The target is a four helix bundle protein from Polycyclovorans algicola.

Target sequence: MSTPLALPLAVDACRELIVWMVNELYQFPRSQRYTLGTRIETLLLEVLERLLLSTCARPSEQARHLEPANAKLDLLRHLWRVALEVKAVAPKTHSHAAERLLDIAKQVGGWRRARGAP

Starting binder: MRRKEEFEERRAIRRFRRLVERIAREMKESGFSEDEQAAILPLLVELLRAFIEAHRERAERERRR

Predicted complex (target, then binder):
Amino acid sequence: MSTPLALPLAVDACRELIVWMVNELYQFPRSQRYTLGTRIETLLLEVLERLLLSTCARPSEQARHLEPANAKLDLLRHLWRVALEVKAVAPKTHSHAAERLLDIAKQVGGWRRARGAP
Amino acid sequence: MRRKEEFEERRAIRRFRRLVERIAREMKESGFSEDEQAAILPLLVELLRAFIEAHRERAERERRR
């Protein structure tokens, strides 16, 4: 193979969102920054981990990583809604990241279906 | 109050660094090829740098307020 490994769009989207989110979570009020904010940050990093492992796994073994990635994305999207509800993030900022999280979830869902998930 | 925030920020940076290091270790233990490592490891380094830069940039802004 003469071409280097091409990373899936979901990986790039996740990486870019992590960089953006780190800056946003730091702006959380102190009461949520190192509780709710830390949980959101950790989940997003764990999603990236699972997507990277899936990228390098054999196709028949990718579901083992994509299923946990999907579950972590679901929880992350719920926690992001909590961040809006407790006013740790403004509505416009919330909508921006919520759309990016949904896009990643759709890409992971498509990836899972390509590997035989329902 | 500020002292607690600086402590929590240092803990967050250490946790993040350990998580990135764990990802890198798992890639090597999972048998990633040299080409795969070459594509992924620079991304992890860039991510760690961006995380540290974001924390440093925030601290600078708060100090100037």

All structures and binding outcomes here are computed, not measured.

## Variant 1: Leu19Ile, Ile23Val, Leu43Trp

In the starting binder, our first parent, Leu19 touches target Leu45, Ile23 meets target Glu49, and Leu43 lies against target Leu7 and Arg15. What do Leu19Ile, Ile23Val and Leu43Trp do?

Prediction: They are expected to enhance affinity greatly, making this the parent. Ile19 spans target Leu45 and Glu49, Val23 shifts to target Leu52, and Trp43 adds target Val11 and Leu52. The broad indole probably covers this patch better, though the mutations share the credit.

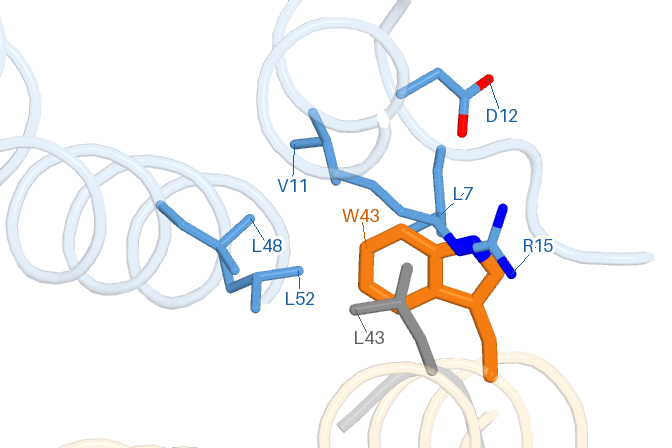
Leu43Trp near target Leu7, Val11, Arg15 and Leu52, with the old side chain gray, the new one orange and target residues blue. Only one of the repeated predictions is pictured each time, with dashes for its possible hydrogen bonds; some don't hold up in repeat predictions, and the text doesn't count them.

## Variant 2: Trp43Tyr, Arg61Gln

On the binder's second helix, Trp43 covers that patch while Arg61 only grazes target Asn23. How do Trp43Tyr and Arg61Gln compare?

Prediction: The variant is inferior by the score, so the parent stays. Tyr43 keeps only target Leu7, and Gln61 has no lasting partner. The smaller ring likely lacks the reach.

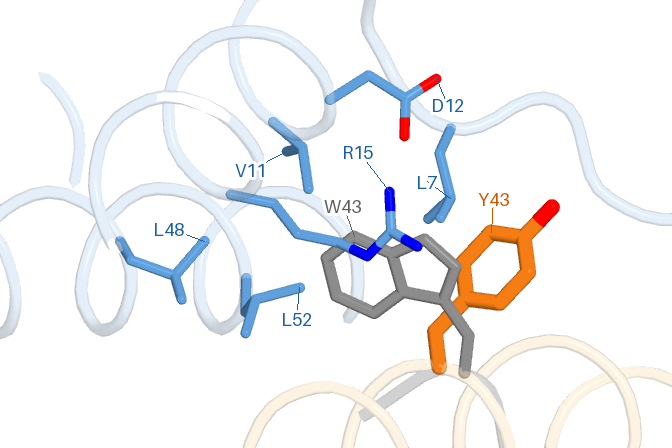
Trp43Tyr beside target Leu7, Val11, Arg15 and Leu52.

## Variant 3: Glu5Ile, Arg15Met

On the binder's first helix, Glu5 pairs with target Arg30 and touches Tyr34, while Arg15 rests on target Thr42. What follows from Glu5Ile and Arg15Met?

Prediction: The pair is expected to reduce affinity and is dropped. Met15 adds target Leu45 and Glu46, but Ile5 keeps only target Tyr34. Losing salt bridges, here and between binder Glu62 and target Arg33, may outweigh the extra packing.

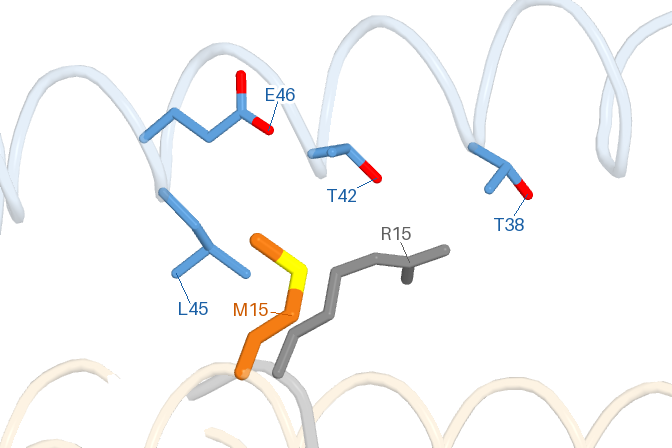
Arg15Met with target Thr42, Leu45 and Glu46.

## Variant 4: Lys4Val

Near the binder's N-terminus, Lys4 just brushes target Tyr34. Does Lys4Val matter?

Prediction: Expected affinity is about the same, and the parent stands. Val4 is equally peripheral, which probably explains why.

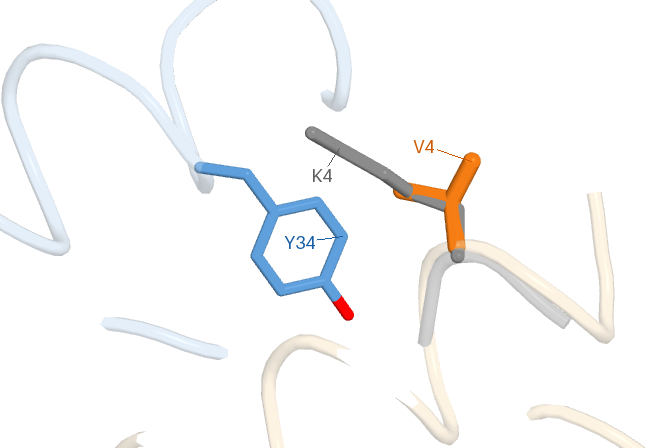
Lys4Val next to target Tyr34.

## Variant 5: Arg22Asp

Binder Arg22 forms a salt bridge with target Glu49. What happens when Arg22Asp reverses its charge?

Prediction: By the score, the variant is level with the parent, which stays. Asp22 puts a negative charge beside target Glu49, so the contacts do not explain this tolerance.

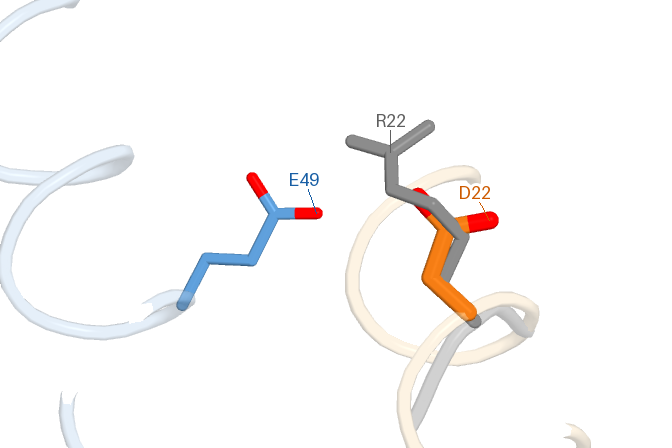
Arg22Asp with target Glu49.

## Variant 6: Ile19Leu, Glu26Leu, Glu62Phe

Binder Ile19 contacts target Leu45 and Glu49, and Glu26 meets target Leu53. Near the binder's C-terminus, Glu62 touches target Tyr26 and pairs with Arg30 and Arg33. How do Ile19Leu, Glu26Leu and Glu62Phe fare?

Prediction: Far inferior by the score, they are discarded. Leu19 loses target Leu45, Leu26 keeps target Leu53, and Phe62 retains only target Tyr26. An uncharged ring cannot replace the salt bridges, a plausible source of the loss.

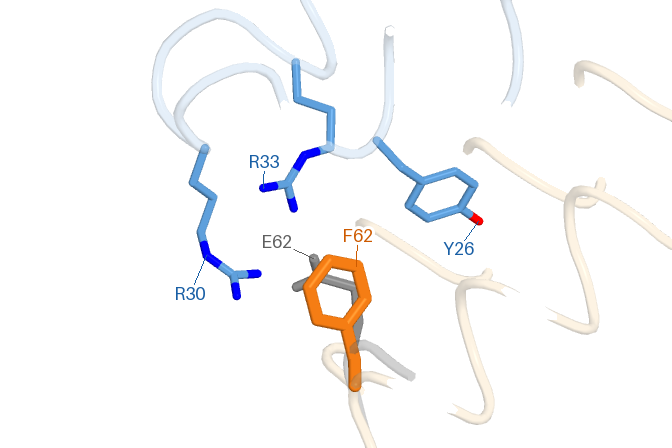
Glu62Phe among target Tyr26, Arg30 and Arg33.

## Variant 7: Arg15Lys, Phe51Asn

Binder Arg15 touches target Thr42, while Phe51 on the second helix nestles among target Ile18, Val22, Glu41 and Leu45. What comes of Arg15Lys and Phe51Asn?

Prediction: They are expected to reduce affinity sharply and are not kept. Lys15 gains a salt bridge to target Glu46, but Asn51 hardly reaches the target. A small polar amide probably leaves the ring's largely hydrophobic site unfilled.

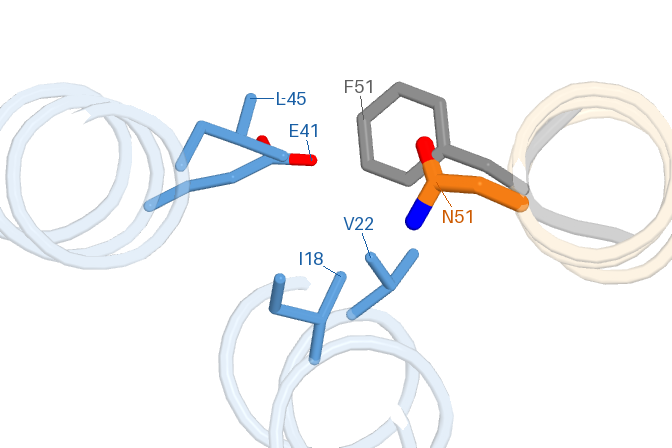
Phe51Asn with target Ile18, Val22, Glu41 and Leu45.

## Variant 8: Glu26Phe, Leu47Asp, Ala54Ser

Binder Glu26, Leu47 and Ala54 contact target Leu53, Arg15 and Val22, respectively. What about Glu26Phe, Leu47Asp and Ala54Ser?

Prediction: This combination is inferior by the score and is set aside. Phe26 extends to target Cys56 and Ala57, Asp47 pairs with target Arg15, and Ser54 only skims target Val22. Stripping water from the new polar groups may cost more than these contacts repay.

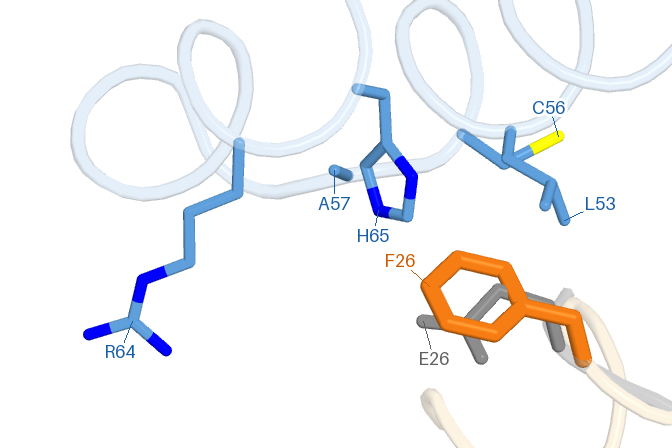
Glu26Phe near target Leu53, Cys56 and Ala57.

## Variant 9: Glu9Asp, Arg63Glu

Binder Glu9 scarcely reaches target Tyr26, and binder Arg63 has no consistent target contact. Do Glu9Asp and Arg63Glu shift anything?

Prediction: Little change in affinity is expected, and the parent remains. Neither new side chain engages the target steadily, suggesting that both positions are marginal.

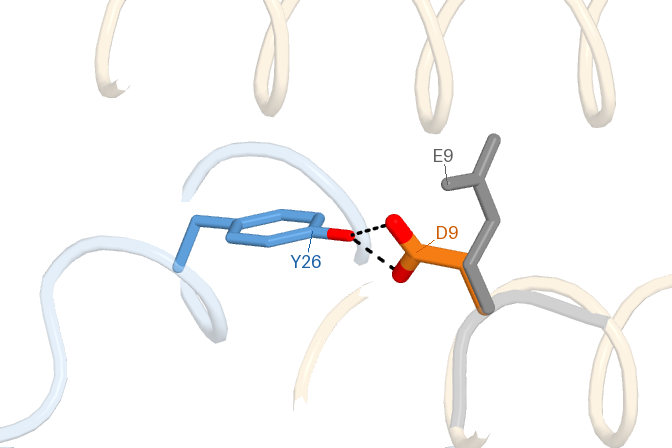
Glu9Asp beside target Tyr26.

## Variant 10: Lys4Arg, Arg22Leu, Glu26Asp

Along the binder's first helix, Lys4 grazes target Tyr34, Arg22 pairs with target Glu49, and Glu26 touches target Leu53. Where do Lys4Arg, Arg22Leu and Glu26Asp lead?

Prediction: The trio is expected to reduce affinity and is left behind. Arg4 settles against target Tyr34, and Leu22 and Asp26 both contact target Leu53. Salt bridges to target Glu49 and Arg30 disappear, but variant 5 tolerates losing the former, so the cause is unclear.

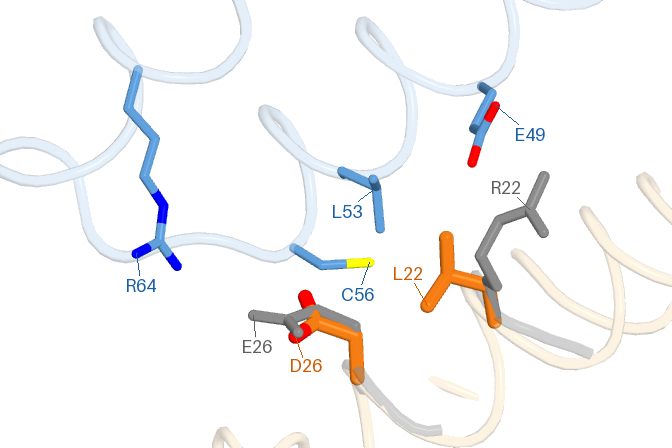
Arg22Leu and Glu26Asp with target Glu49, Leu53 and Cys56.

## Variant 11: Arg58Met

Late in the binder's second helix, Arg58 lies against target Asn23 and Tyr26, hydrogen bonding to the former. What does Arg58Met do?

Prediction: It is superior by the score and joins the parent. Met58 keeps both neighbors without the hydrogen bond, and binder Ala59 now meets target Tyr26. A flexible, uncharged chain may sit more comfortably beside that ring.

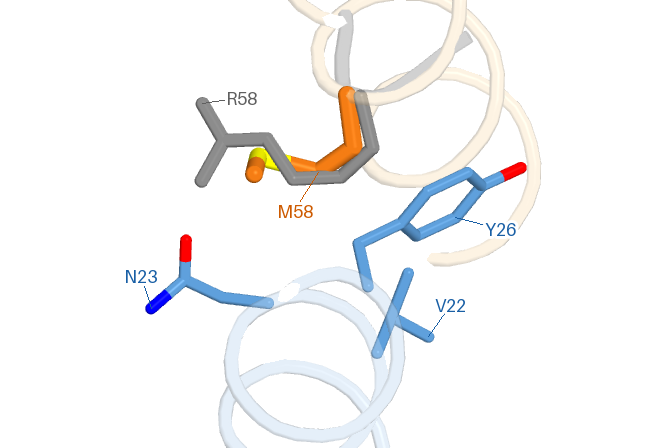
Arg58Met with target Val22, Asn23 and Tyr26.

## Variant 12: Ile40Val, His55Phe

Binder Ile40 touches target loop residues Leu5 and Leu7. Binder His55 contacts target Val22 and hydrogen bonds to Tyr26 and Glu41. What is the effect of Ile40Val and His55Phe?

Prediction: The variant is far inferior by the score, so the parent holds. Val40 loses target Leu7, and Phe55 merely rests on target Tyr26. Phenylalanine lacks histidine's hydrogen-bonding nitrogens, which likely contributes.

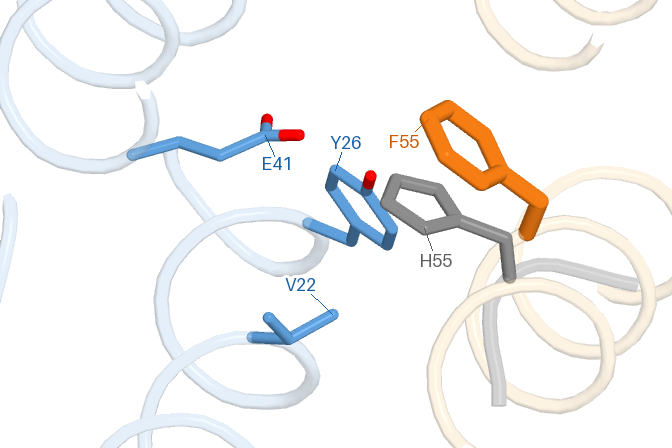
His55Phe among target Val22, Tyr26 and Glu41.

## Variant 13: Val23Ala, Ala59Val

Binder Val23 sits against target Leu52, and Ala59 against target Tyr26. What if Val23Ala and Ala59Val exchange their side chains?

Prediction: The exchange is expected to reduce affinity and is not adopted. Val59 keeps its partner, but Ala23 loses target Leu52 and only brushes Leu53. Alanine is probably too short there.

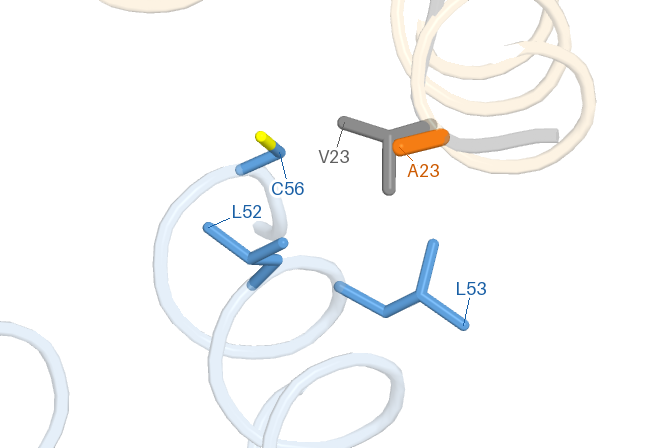
Val23Ala near target Leu52, Leu53 and Cys56.

## Variant 14: Phe16Tyr, Met58Leu, Glu62Lys

Binder Phe16 contacts target Leu45 and Leu48, Met58 touches target Asn23 and Tyr26, and Glu62 pairs with target Arg30 and Arg33. How do Phe16Tyr, Met58Leu and Glu62Lys perform?

Prediction: They are expected to reduce affinity greatly, and none is kept. Tyr16 and Leu58 preserve the old contacts, but Lys62 gives up the salt bridges and brings positive charge near target Arg33. That reversal is the likeliest cause, though it is not tested alone.

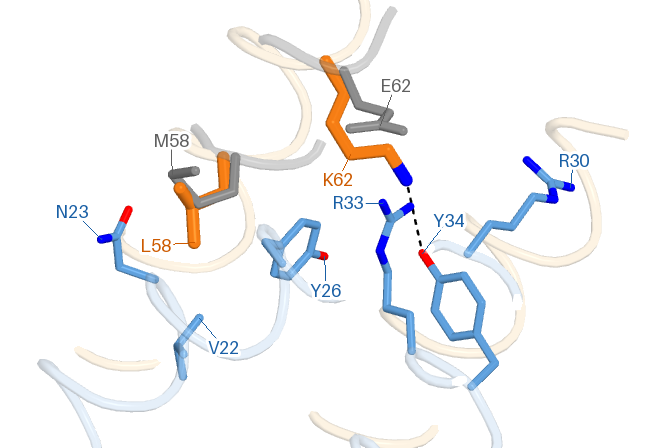
Met58Leu and Glu62Lys with target Asn23, Tyr26, Arg30 and Arg33.

## Variant 15: Glu8Phe, Ser30Gln

Toward opposite ends of the binder's first helix, Glu8 touches target Tyr34 and Ser30 skims target Cys56. What do Glu8Phe and Ser30Gln bring?

Prediction: Superior by the score, this variant becomes the parent. Phe8 fits among target Leu25, Tyr26, Arg33, Tyr34 and Thr38, while Gln30 stays peripheral. Burying the ring probably supplies the gain, even as binder Glu5 loses its salt bridge.

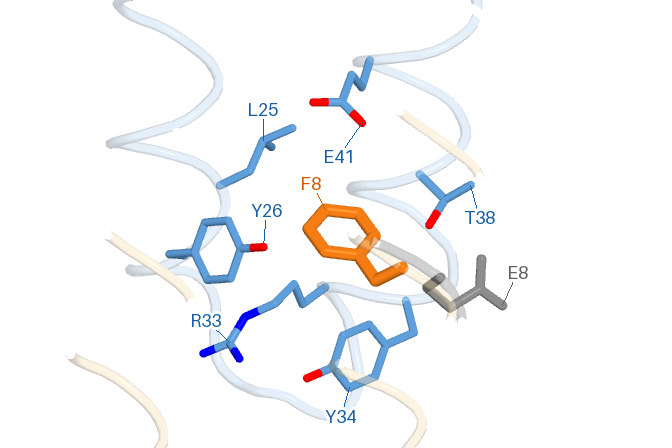
Glu8Phe with target Leu25, Tyr26, Arg33, Tyr34 and Thr38.

## Variant 16: Arg15Gln, Glu26Met

Binder Arg15 now hydrogen bonds to target Thr42 and touches Leu45, while Glu26 still meets target Leu53. How do Arg15Gln and Glu26Met compare?

Prediction: They are expected to enhance affinity and are both kept. Gln15 hydrogen bonds to the backbone of target Thr42, and Met26 spans target Leu53, Cys56 and Ala57. Binder Arg11 also engages target Thr38, Glu41 and Thr42. The polar network, the added nonpolar packing or both could be responsible.

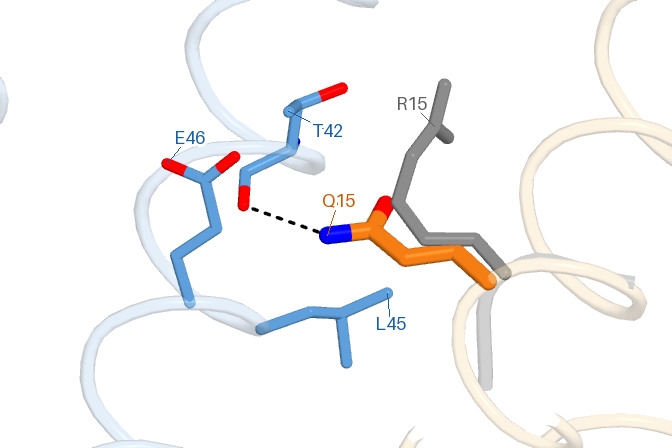
Arg15Gln beside target Thr42, Leu45 and Glu46.

## What this target wants

Variant 16 is the best overall, far superior to the start by the score. It carries Glu8Phe, Arg15Gln, Leu19Ile, Ile23Val, Glu26Met, Ser30Gln, Leu43Trp and Arg58Met.

Final binder: MRRKEEFFERRAIRQFRRIVERVARMMKEQGFSEDEQAAILPWLVELLRAFIEAHREMAERERRR

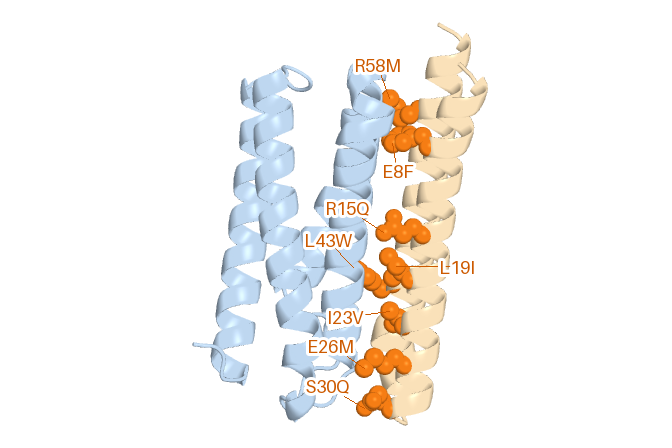
The final complex, with the target pale blue, the binder pale orange and side chains that differ from the start as orange spheres.

The predictions favor large aromatic anchors on the binder: Trp43 by target Leu7, Val11 and Leu52, Phe51 by target Ile18 and Val22, and Phe8 by target Tyr26 and Tyr34. Around them, they favor nonpolar packing from binder Ile19, Val23, Met26, Leu47 and Met58. Of the gains, only Met58's is isolated by a single mutation.

The favored polar groups have specific partners: binder His55 with target Tyr26 and Glu41, binder Glu62 with target Arg30 and Arg33, and binder Arg11 and Gln15 around target Thr42. Binder positions 4, 9, 22 and 63 tolerate some substitutions.

On the evidence of combined mutations, the predictions argue against shrinking binder residues 23, 43 or 51, making 47 and 54 polar, removing the hydrogen bonds at 55, or giving up the negative charge at 62.